# Point mutations in a minibinder against a lineage-specific thermal regulator protein

The target is a lineage-specific thermal regulator protein from Planctomycetota.

Target sequence: MSGFDADLWRGSLEMMVLSALADGPKYGYLIQARLKESSGEKLSLQAGTLYPILHRLEASKLVKARWDEGTGRRRKWYELTAAGRKQLTHQVREWHSFVECIRGVLGSAFEPGMNPA

Starting minibinder sequence: MSPKEIVEELVDDLRDRLEKGEFGEEYRDDIKWMYKKATDALKKIKDPEIRRKLAEELIAVLEKIDPELAKALRAIFFGQ

Folding the sequences together gives this model.
């Protein structure tokens, strides 16, 4: 329980941040808002968690940032790189495999030899 | 990522929140985190003119979001 839960949970946060960028570049605040909206208000990823993830993803070249000065004020946009898109696909497949593994274990618990309806 | 860029990003985030009205009690932790992070980054800026300009930008947005944080920041960087 301990090591696996902690490692998976951490990896899921990065996957969620990458997924929030899948449909286009966003400011950091918009990434936070997008995750809250797409989770049905269940995922409130705080700025203190989000920004360190974004900065690590930028350092790993999975996202890139640019400063947009078109309005006379600099804004930092985040955008998936090709490597970021590939990583997102990989992490989604890893997550799906994990869920199927757990479902397999729990499936035996859900299927107690009773006749399915 | 430079201290200057950290401050600029966080000031922008705060301005977006001010524009959307998303800075009340339910956002308090995010506002305080950004204040602390930006203040720490401001202290690392070597160019005093850049540091002063960005500190004033941060104060200006915080005055509308959380005047107590603006007052604290002014005391740190301007002795007021």
């Amino acid at each position: 329980m301990s090591g696996f839960d902690a490692d998976l949970w951490r990896g899921s946060l990065e996957m969620m941040v990458l997924s929030a960028l899948a449909d286009g570049p966003k400011y950091g605040y918009l990434i936070q808002a997008r995750l809250k909206e797409s989770s049905g208000e269940k995922l409130s990823l705080q700025a203190g968690t989000l920004y360190p993830i974004l900065h690590r993803l930028e350092a790993s070249k999975l996202v890139k940032a640019r400063w947009d000065e078109g309005t006379g004020r600099r804004r930092k946009w985040y955008e998936l790189t090709a490597a970021g898109r590939k990583q997102l696909t990989h992490q989604v497949r890893e997550w799906h495999s994990f869920v199927e593994c757990i479902r397999g274990v729990l499936g035996s618990a859900f299927e107690p030899g009773m006749n399915p309806a | 990522m430079s201290p200057k860029e950290i401050v600029e990003e966080l000031v922008d985030d705060l301005r977006d929140r001010l524009e959307k009205g998303e800075f009340g009690e339910e956002y308090r932790d995010d506002i305080k985190w950004m204040y602390k992070k930006a203040t720490d980054a401001l202290k690392k800026i070597k160019d005093p003119e850049i540091r002063r300009k960005l500190a004033e930008e941060l104060i200006a947005v915080l005055e509308k979001i959380d005047p107590e944080l603006a007052k604290a920041l002014r005391a740190i960087f301007f002795g007021q």

All structures and outcomes here are computed rather than measured, and real binding may differ from them.

## R17Y

Predicted affinity for the R17Y variant goes down sharply. In the starting design, Arg17 on the binder's first helix lies against the target's Tyr29 and hydrogen-bonds to its Gln32. With tyrosine there, the model finds no reliable placement for the binder. Arginine is long and flexible enough to rest on an aromatic ring while its tip reaches a polar partner, a combination that a rigid tyrosine may be unable to match. The starting design remains the running best.

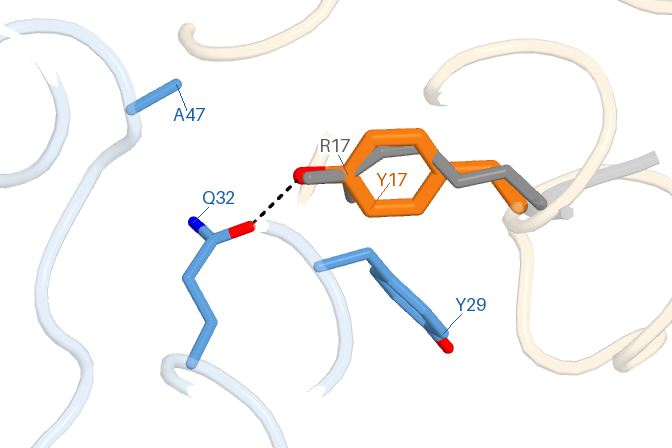
R17Y near target Tyr29, Gln32 and Ala47, with the old side chain in gray, the new one in orange and the target's residues in blue. These views use one predicted model apiece and draw its polar contacts as dashes; some don't hold up in repeat predictions, and the text doesn't count them.

## L10M

After L10M, the binder is predicted to bind more tightly. Leu10, also on the first helix, only grazes the target's Tyr51, whereas methionine settles against it. A neutral, unbranched side chain may fit beside this ring more easily than leucine, with its forked end. The mutation is carried forward, and this candidate becomes the running best.

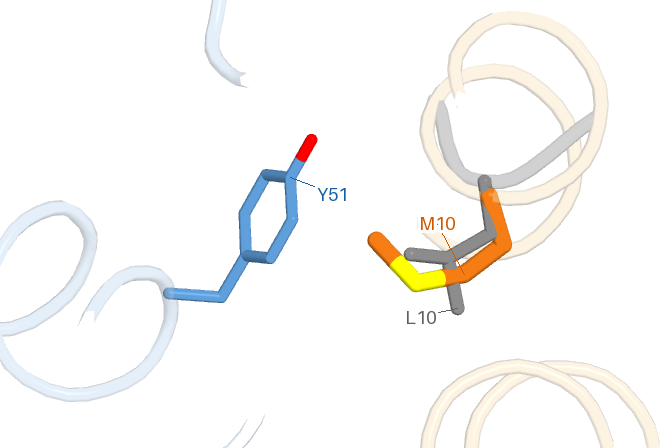
L10M beside the target's Tyr51.

## D30K

The complex formed by the target and the binder bearing D30K is predicted to be far looser than with the running best. Asp30, on the binder's second helix, hydrogen-bonds to the target's Gln32 and to the backbone of Ala47, while lying against Gln46 and Ala47. The lysine candidate has no dependable docked structure. A short carboxylate is well suited to accepting a hydrogen bond from a backbone amide. Lysine is longer, oppositely charged and able only to donate, so it probably cannot take over this role. Asp30 is retained.

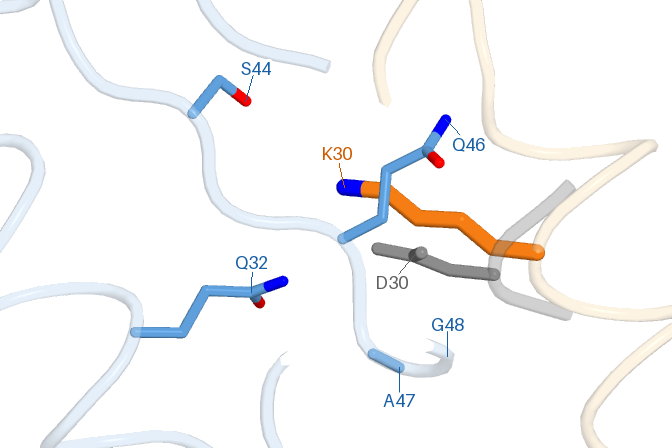
D30K overlaid on the earlier design's pose, with target Gln32, Ser44, Gln46, Ala47 and Gly48.

## D12Q

With D12Q in place, predicted binding stays level. Asp12 on the binder's first helix forms salt bridges with the target's Arg73 and Arg75, shares a backbone hydrogen bond with Arg73, and rests on Arg75. Glutamine keeps only the packing against Arg75.

Other contacts shift as well. The binder's Glu9 gains packing and a salt bridge with target Lys76, and its Asp16 exchanges target Tyr29 for Tyr27. Binder Met1 and Asp30 lose touch with target Lys76 and Gln46, respectively. Either these changes offset the lost salt bridges, or those bridges contribute little, as is common for charges exposed to water. The mutation is not kept.

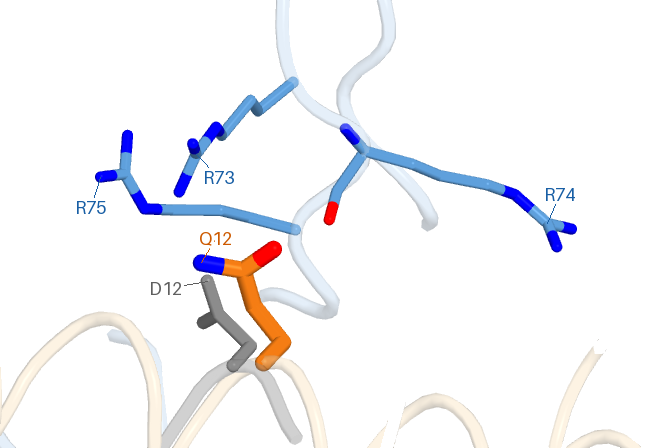
D12Q next to the target's Arg73, Arg74 and Arg75.

## E9R

The prediction for the E9R variant is that it binds the target far worse. Glu9, on the binder's first helix, lies against the target's Tyr51 and Tyr78 and hydrogen-bonds to His55 and Tyr78. With arginine, no credible arrangement of the complex emerges. The site appears to need a carboxylate that can accept these hydrogen bonds. Arginine instead offers a bulkier donor group and brings positive charge near the target's Lys76. Glu9 stays.

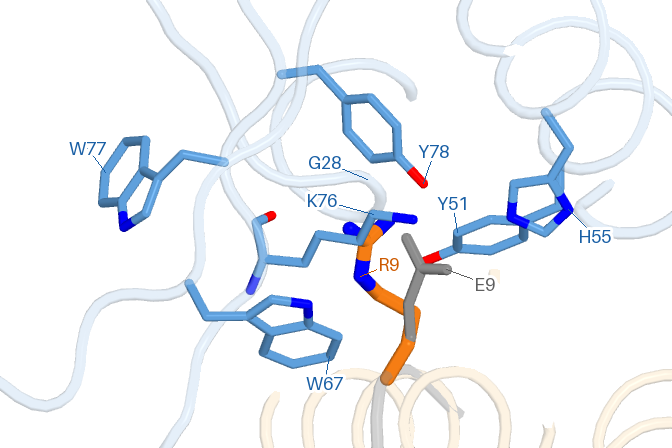
E9R laid onto the earlier design's pose, among target residues including Tyr51, His55, Trp67, Lys76 and Tyr78.

## M10E

Predicted affinity for the M10E variant drops steeply. Met10 of the running best rests on the target's Tyr51, but with glutamate the binder can no longer be positioned with confidence. The two side chains have similar reach, so charge is the likelier cause. A carboxylate tucked beside an aromatic ring would have to shed water, perhaps with no partner to compensate. Methionine is retained.

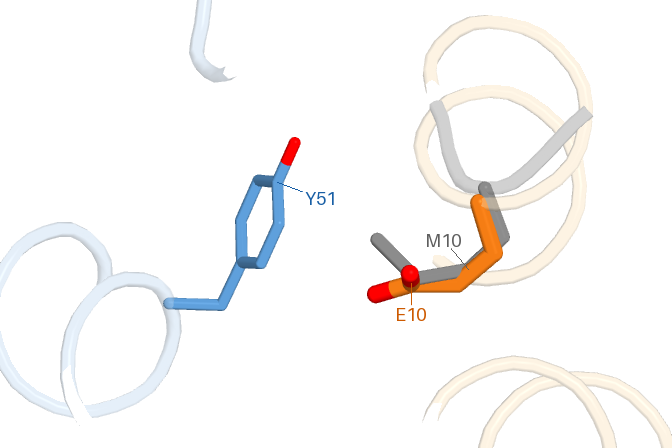
M10E and the target's Tyr51.

## R15T

After R15T, the binder is expected to bind more tightly. Arg15 on the binder's first helix lies against the target's Arg73, an arrangement that already places like charges close together in the starting design. Threonine preserves the contact without the charge, so relief of repulsion is a plausible explanation.

Elsewhere, binder Glu22 comes to rest on target Tyr29 and binder Met34 on target Ala47, while binder Asp30 loses its hydrogen bond to target Gln32. These shifts may also affect the result. R15T joins L10M in the running best.

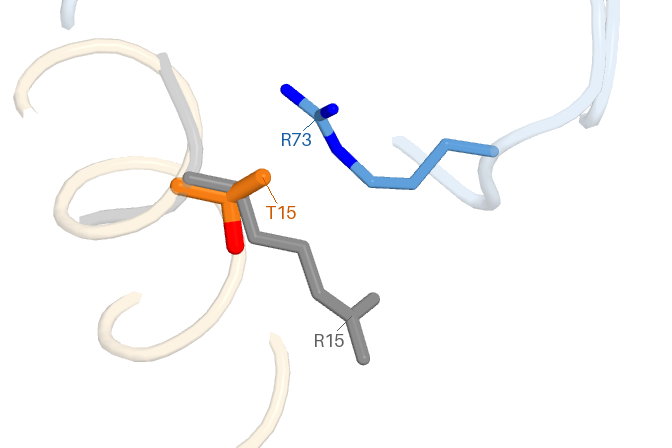
R15T beside the target's Arg73.

## R17Y with Met10 and Thr15

The complex formed by the target and the binder now bearing R17Y is expected to be much looser than with the running best. Binder Arg17 still rests on target Tyr29 and hydrogen-bonds to Gln32, and replacing it again leaves the binding geometry uncertain. The mutations at positions 10 and 15 apparently do not make up for what arginine supplies, and this candidate is set aside.

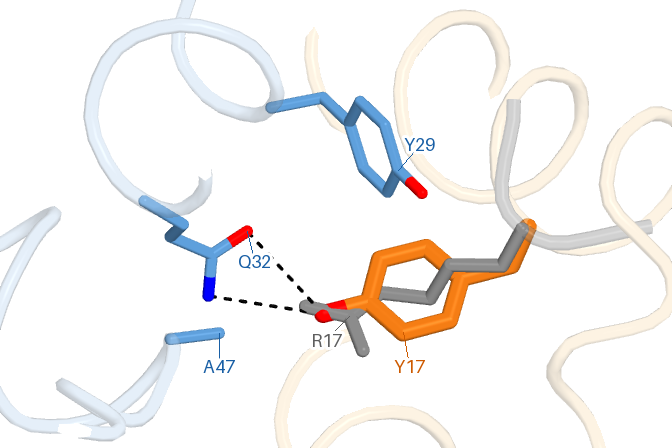
R17Y in the Met10 and Thr15 background, with target Tyr29, Gln32 and Ala47.

## D12S

With D12S in place, predicted binding rises. The binder gives up the salt bridges from Asp12 to the target's Arg73 and Arg75, along with its packing on Arg75. Ser12 instead hydrogen-bonds to Arg73, both through its side chain and by way of the backbone.

The surrounding interface adjusts. Binder Glu9 gains contact with target Trp67, Asp16 meets target Tyr27, and Glu19 forms a salt bridge with target Arg75. The binder's N-terminal end loosens, with Met1 leaving target Lys76 and Glu5 leaving Trp67, while its Lys4 no longer sits near the like charge of target Arg74.

Since glutamine also removes the charge but brings no predicted gain, the benefit probably depends on serine's small size and its hydroxyl. These may let the helix sit comfortably against the arginine-bearing loop while nearby acids supply the charge pairing. D12S is carried forward with L10M and R15T.

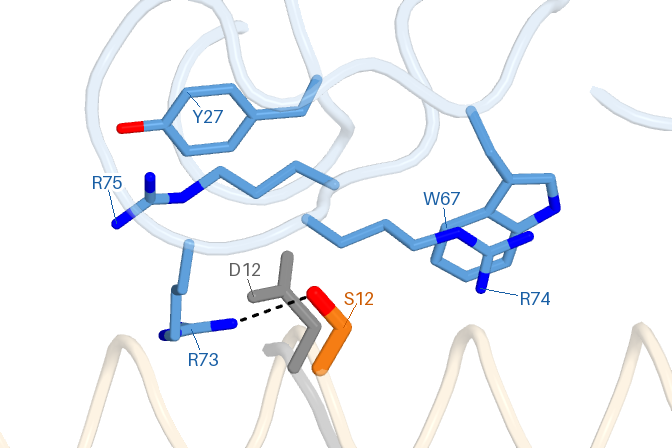
D12S with the target's Tyr27, Trp67, Arg73, Arg74 and Arg75.

## M10Q

For the M10Q variant, the prediction is that it binds the target about as well as the running best. Glutamine makes only glancing contact with the target's Tyr51, where the binder's Met10 packs against it. Close packing on the ring therefore cannot fully explain methionine's advantage over leucine. Taken together, the variants suggest that position 10 suits an unbranched, uncharged side chain and tolerates polarity, though not a negative charge. Met10 stays in the running best.

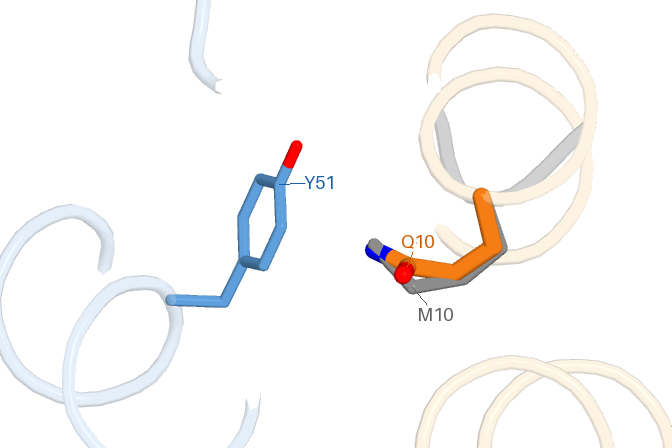
M10Q beside the target's Tyr51.

## W33Y

Predicted affinity for the W33Y variant stays about the same. Trp33, on the binder's second helix, covers the target's Ala47, Gly48, Tyr51 and Pro52. The smaller tyrosine keeps these contacts except for Pro52, and binder Asp29 gains a hydrogen bond to target Gln46. Alanine and glycine leave a shallow surface that either flat ring can plausibly cover. Tryptophan is retained.

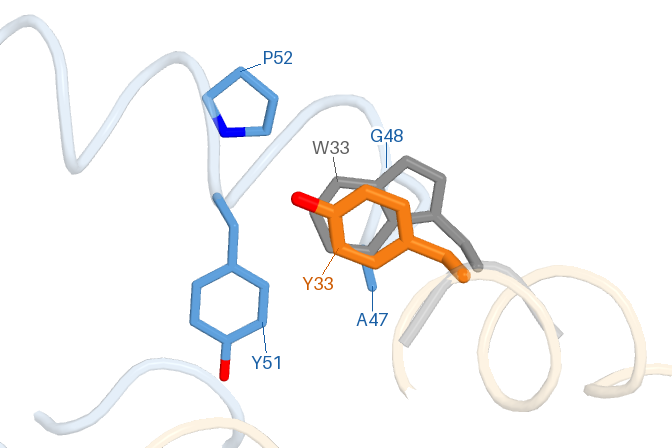
W33Y against target Ala47, Gly48, Tyr51 and Pro52.

## E22D

After E22D, the binder is predicted to bind as before. Glu22 sits in the loop between the binder's first two helices, where it touches and hydrogen-bonds to the target's Tyr29. Aspartate does the same despite being shorter. The loop may be flexible enough to deliver either carboxylate to the tyrosine. The running best is unchanged.

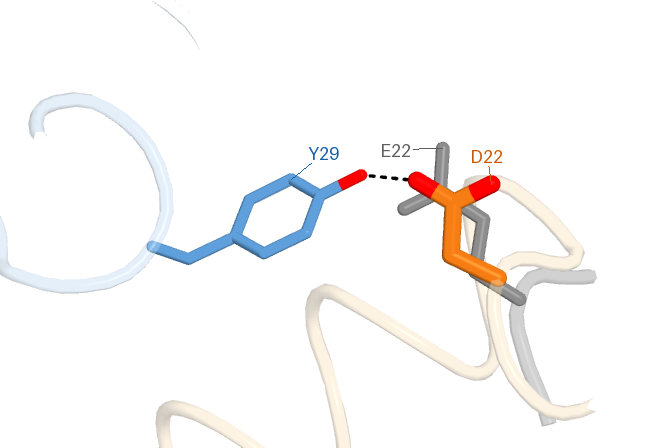
E22D next to the target's Tyr29.

## R17Y with Met10, Ser12 and Thr15

The complex formed by the target and the binder bearing R17Y in this background is predicted to be looser than with the running best. This time the model does place the binder. Tyr17 keeps the hydrogen bond to the target's Gln32 but loses arginine's packing on Tyr29. New contacts from binder Glu19 to target Arg73, and from binder Met34 to target Ala47 and Tyr51, are not enough to compensate.

The penalty is milder than in the earlier backgrounds, perhaps because Ser12 helps hold the complex together. The comparison suggests that a hydrogen bond to Gln32 is insufficient on its own, and that arginine's contact with Tyr29 or its charge also matters. Arg17 is kept.

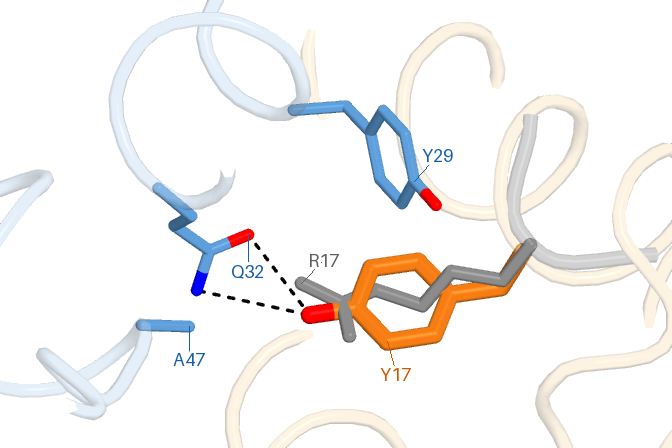
R17Y in the Met10, Ser12 and Thr15 background, with target Tyr29, Gln32 and Ala47.

## K20A

With K20A in place, modelled binding holds steady. Lys20, near the end of the binder's first helix, rests on the target's Tyr29, and alanine still makes that contact. The useful part of the residue is therefore probably close to the backbone, with the long chain and its charge adding little. The mutation is not adopted.

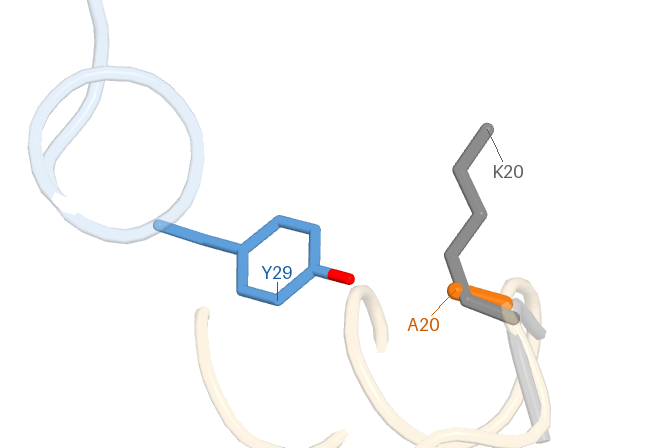
K20A beside the target's Tyr29.

## T15F

The T15F variant is predicted to bind the target about the same. Phenylalanine lies against the target's Arg73 as the binder's Thr15 does, and binder Ser12 gains a hydrogen bond to the backbone of target Arg74. An aromatic ring can interact favorably with arginine, but no net benefit appears here. That two such different neutral residues perform alike supports the inference that the earlier gain comes from removing the positive charge. Thr15 remains.

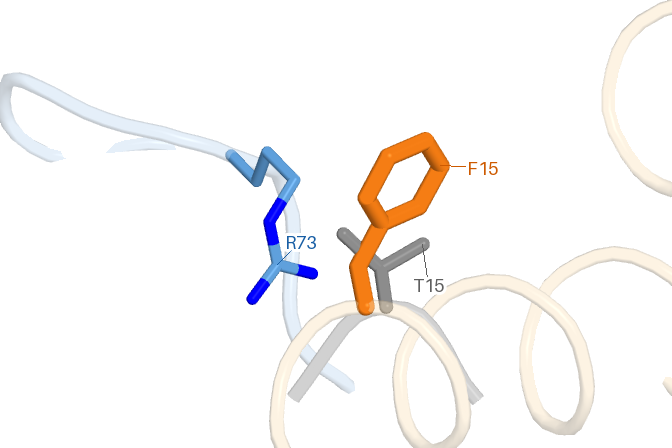
T15F against the target's Arg73.

## E9Q

Predicted affinity for the E9Q variant falls sharply. In the running best, binder Glu9 is surrounded by the target's Tyr51, Trp67, Lys76 and Tyr78, and hydrogen-bonds to His55 and Tyr78. Glutamine keeps the bond to Tyr78 and the packing on Tyr51, Trp67 and Lys76, but loses the bond to His55 and the packing on Tyr78.

Binder Met1 also moves from target His55 to Lys76, binder Trp33 loses target Pro52, and binder Ser12 gains a hydrogen bond to the backbone of target Arg74. Because glutamine is nearly the same shape as glutamate, the result points to the carboxylate itself, which can accept a hydrogen bond from His55 and complement the nearby Lys76. This reading also fits the outcome of E9R. Glu9 is retained.

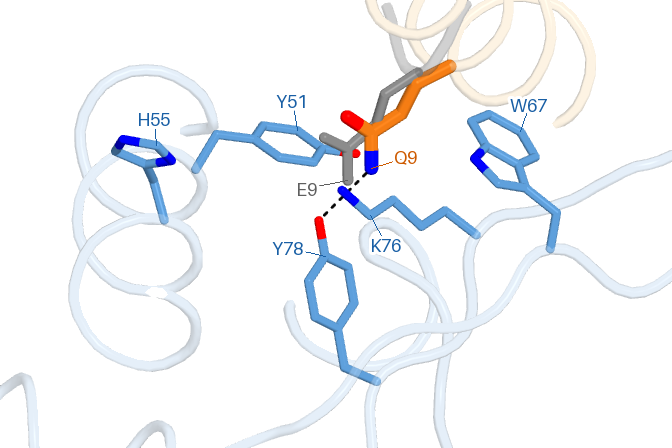
E9Q among target Tyr51, His55, Trp67, Lys76 and Tyr78.

## M34F

After M34F, the binder is expected to bind much as it did. Met34 on the binder's second helix only brushes the target's Ala47 in the running best. Phenylalanine packs against both Ala47 and Tyr51, but binder Glu9 loses its packing on target Tyr78. The added contact may be offset by that loss or may simply be worth little. Met34 stays.

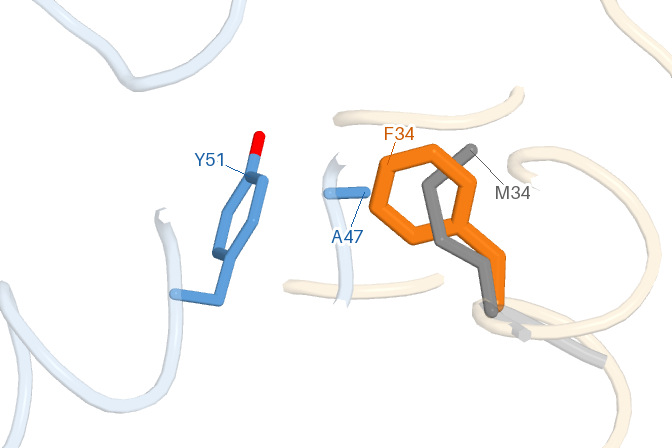
M34F near the target's Ala47 and Tyr51.

## D66S

The complex formed by the target and the binder bearing D66S is expected to be about as tight as the one formed with the running best. Position 66 lies in a binder loop, and neither aspartate nor serine makes a lasting contact with the target, which is consistent with the lack of effect. The mutation is not carried forward.

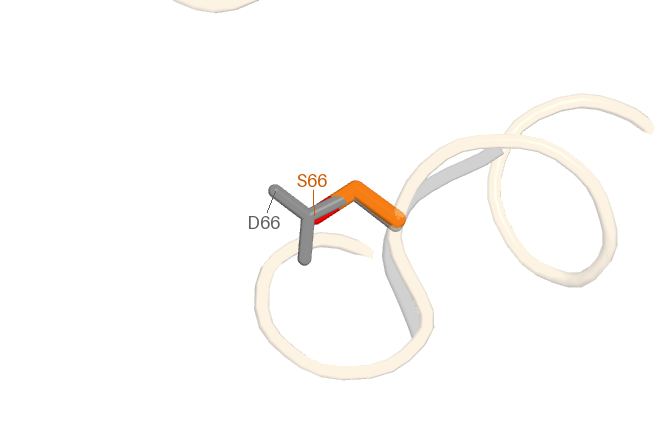
D66S on the binder, with no target residue close enough to be drawn.

## L10M, D12S and R15T together

The best design overall carries L10M, D12S and R15T, all on the first helix. It is predicted to bind far better than the starting design, and its interface is modelled with confidence.

Final minibinder sequence: MSPKEIVEEMVSDLTDRLEKGEFGEEYRDDIKWMYKKATDALKKIKDPEIRRKLAEELIAVLEKIDPELAKALRAIFFGQ

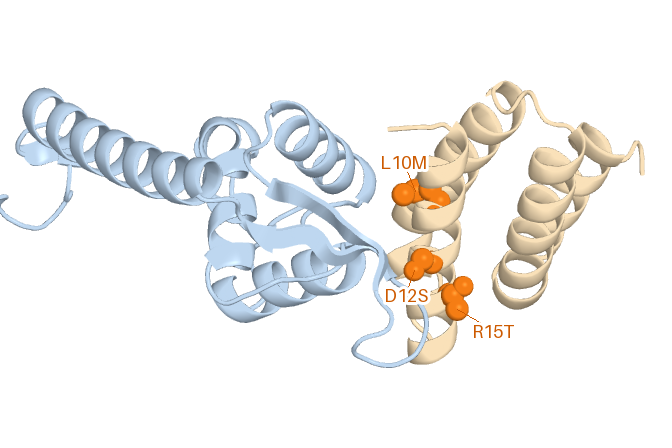
The final complex, with the target in pale blue, the binder in pale orange and the side chains that differ from the start as orange spheres.

## What the predictions favor

The predictions place the greatest weight on binder positions 9, 17 and 30. They favor glutamate at 9, hydrogen-bonded to the target's His55 and Tyr78; arginine at 17, spanning its Tyr29 and Gln32; and aspartate at 30, engaging its Gln32 and the backbone of Ala47.

Around the target's Tyr51, they favor a neutral, unbranched residue at binder position 10, either methionine or glutamine, and accept either tryptophan or tyrosine at 33. Facing the target's Arg73 and Arg75, they favor a small hydroxyl side chain at 12 and an uncharged one at 15. The binder's Asp16 and Glu19 pair with these arginines, and its Asp13 hydrogen-bonds to Tyr51, although these residues are untested by mutation. Binder positions 20, 22, 34 and 66 tolerate the substitutions tried without predicted gain.

The changes to avoid, according to the predictions, are removing or reversing the charge at binder position 9, placing an acid at 10, keeping arginine at 15 beside the target's Arg73, and introducing tyrosine at 17 or lysine at 30.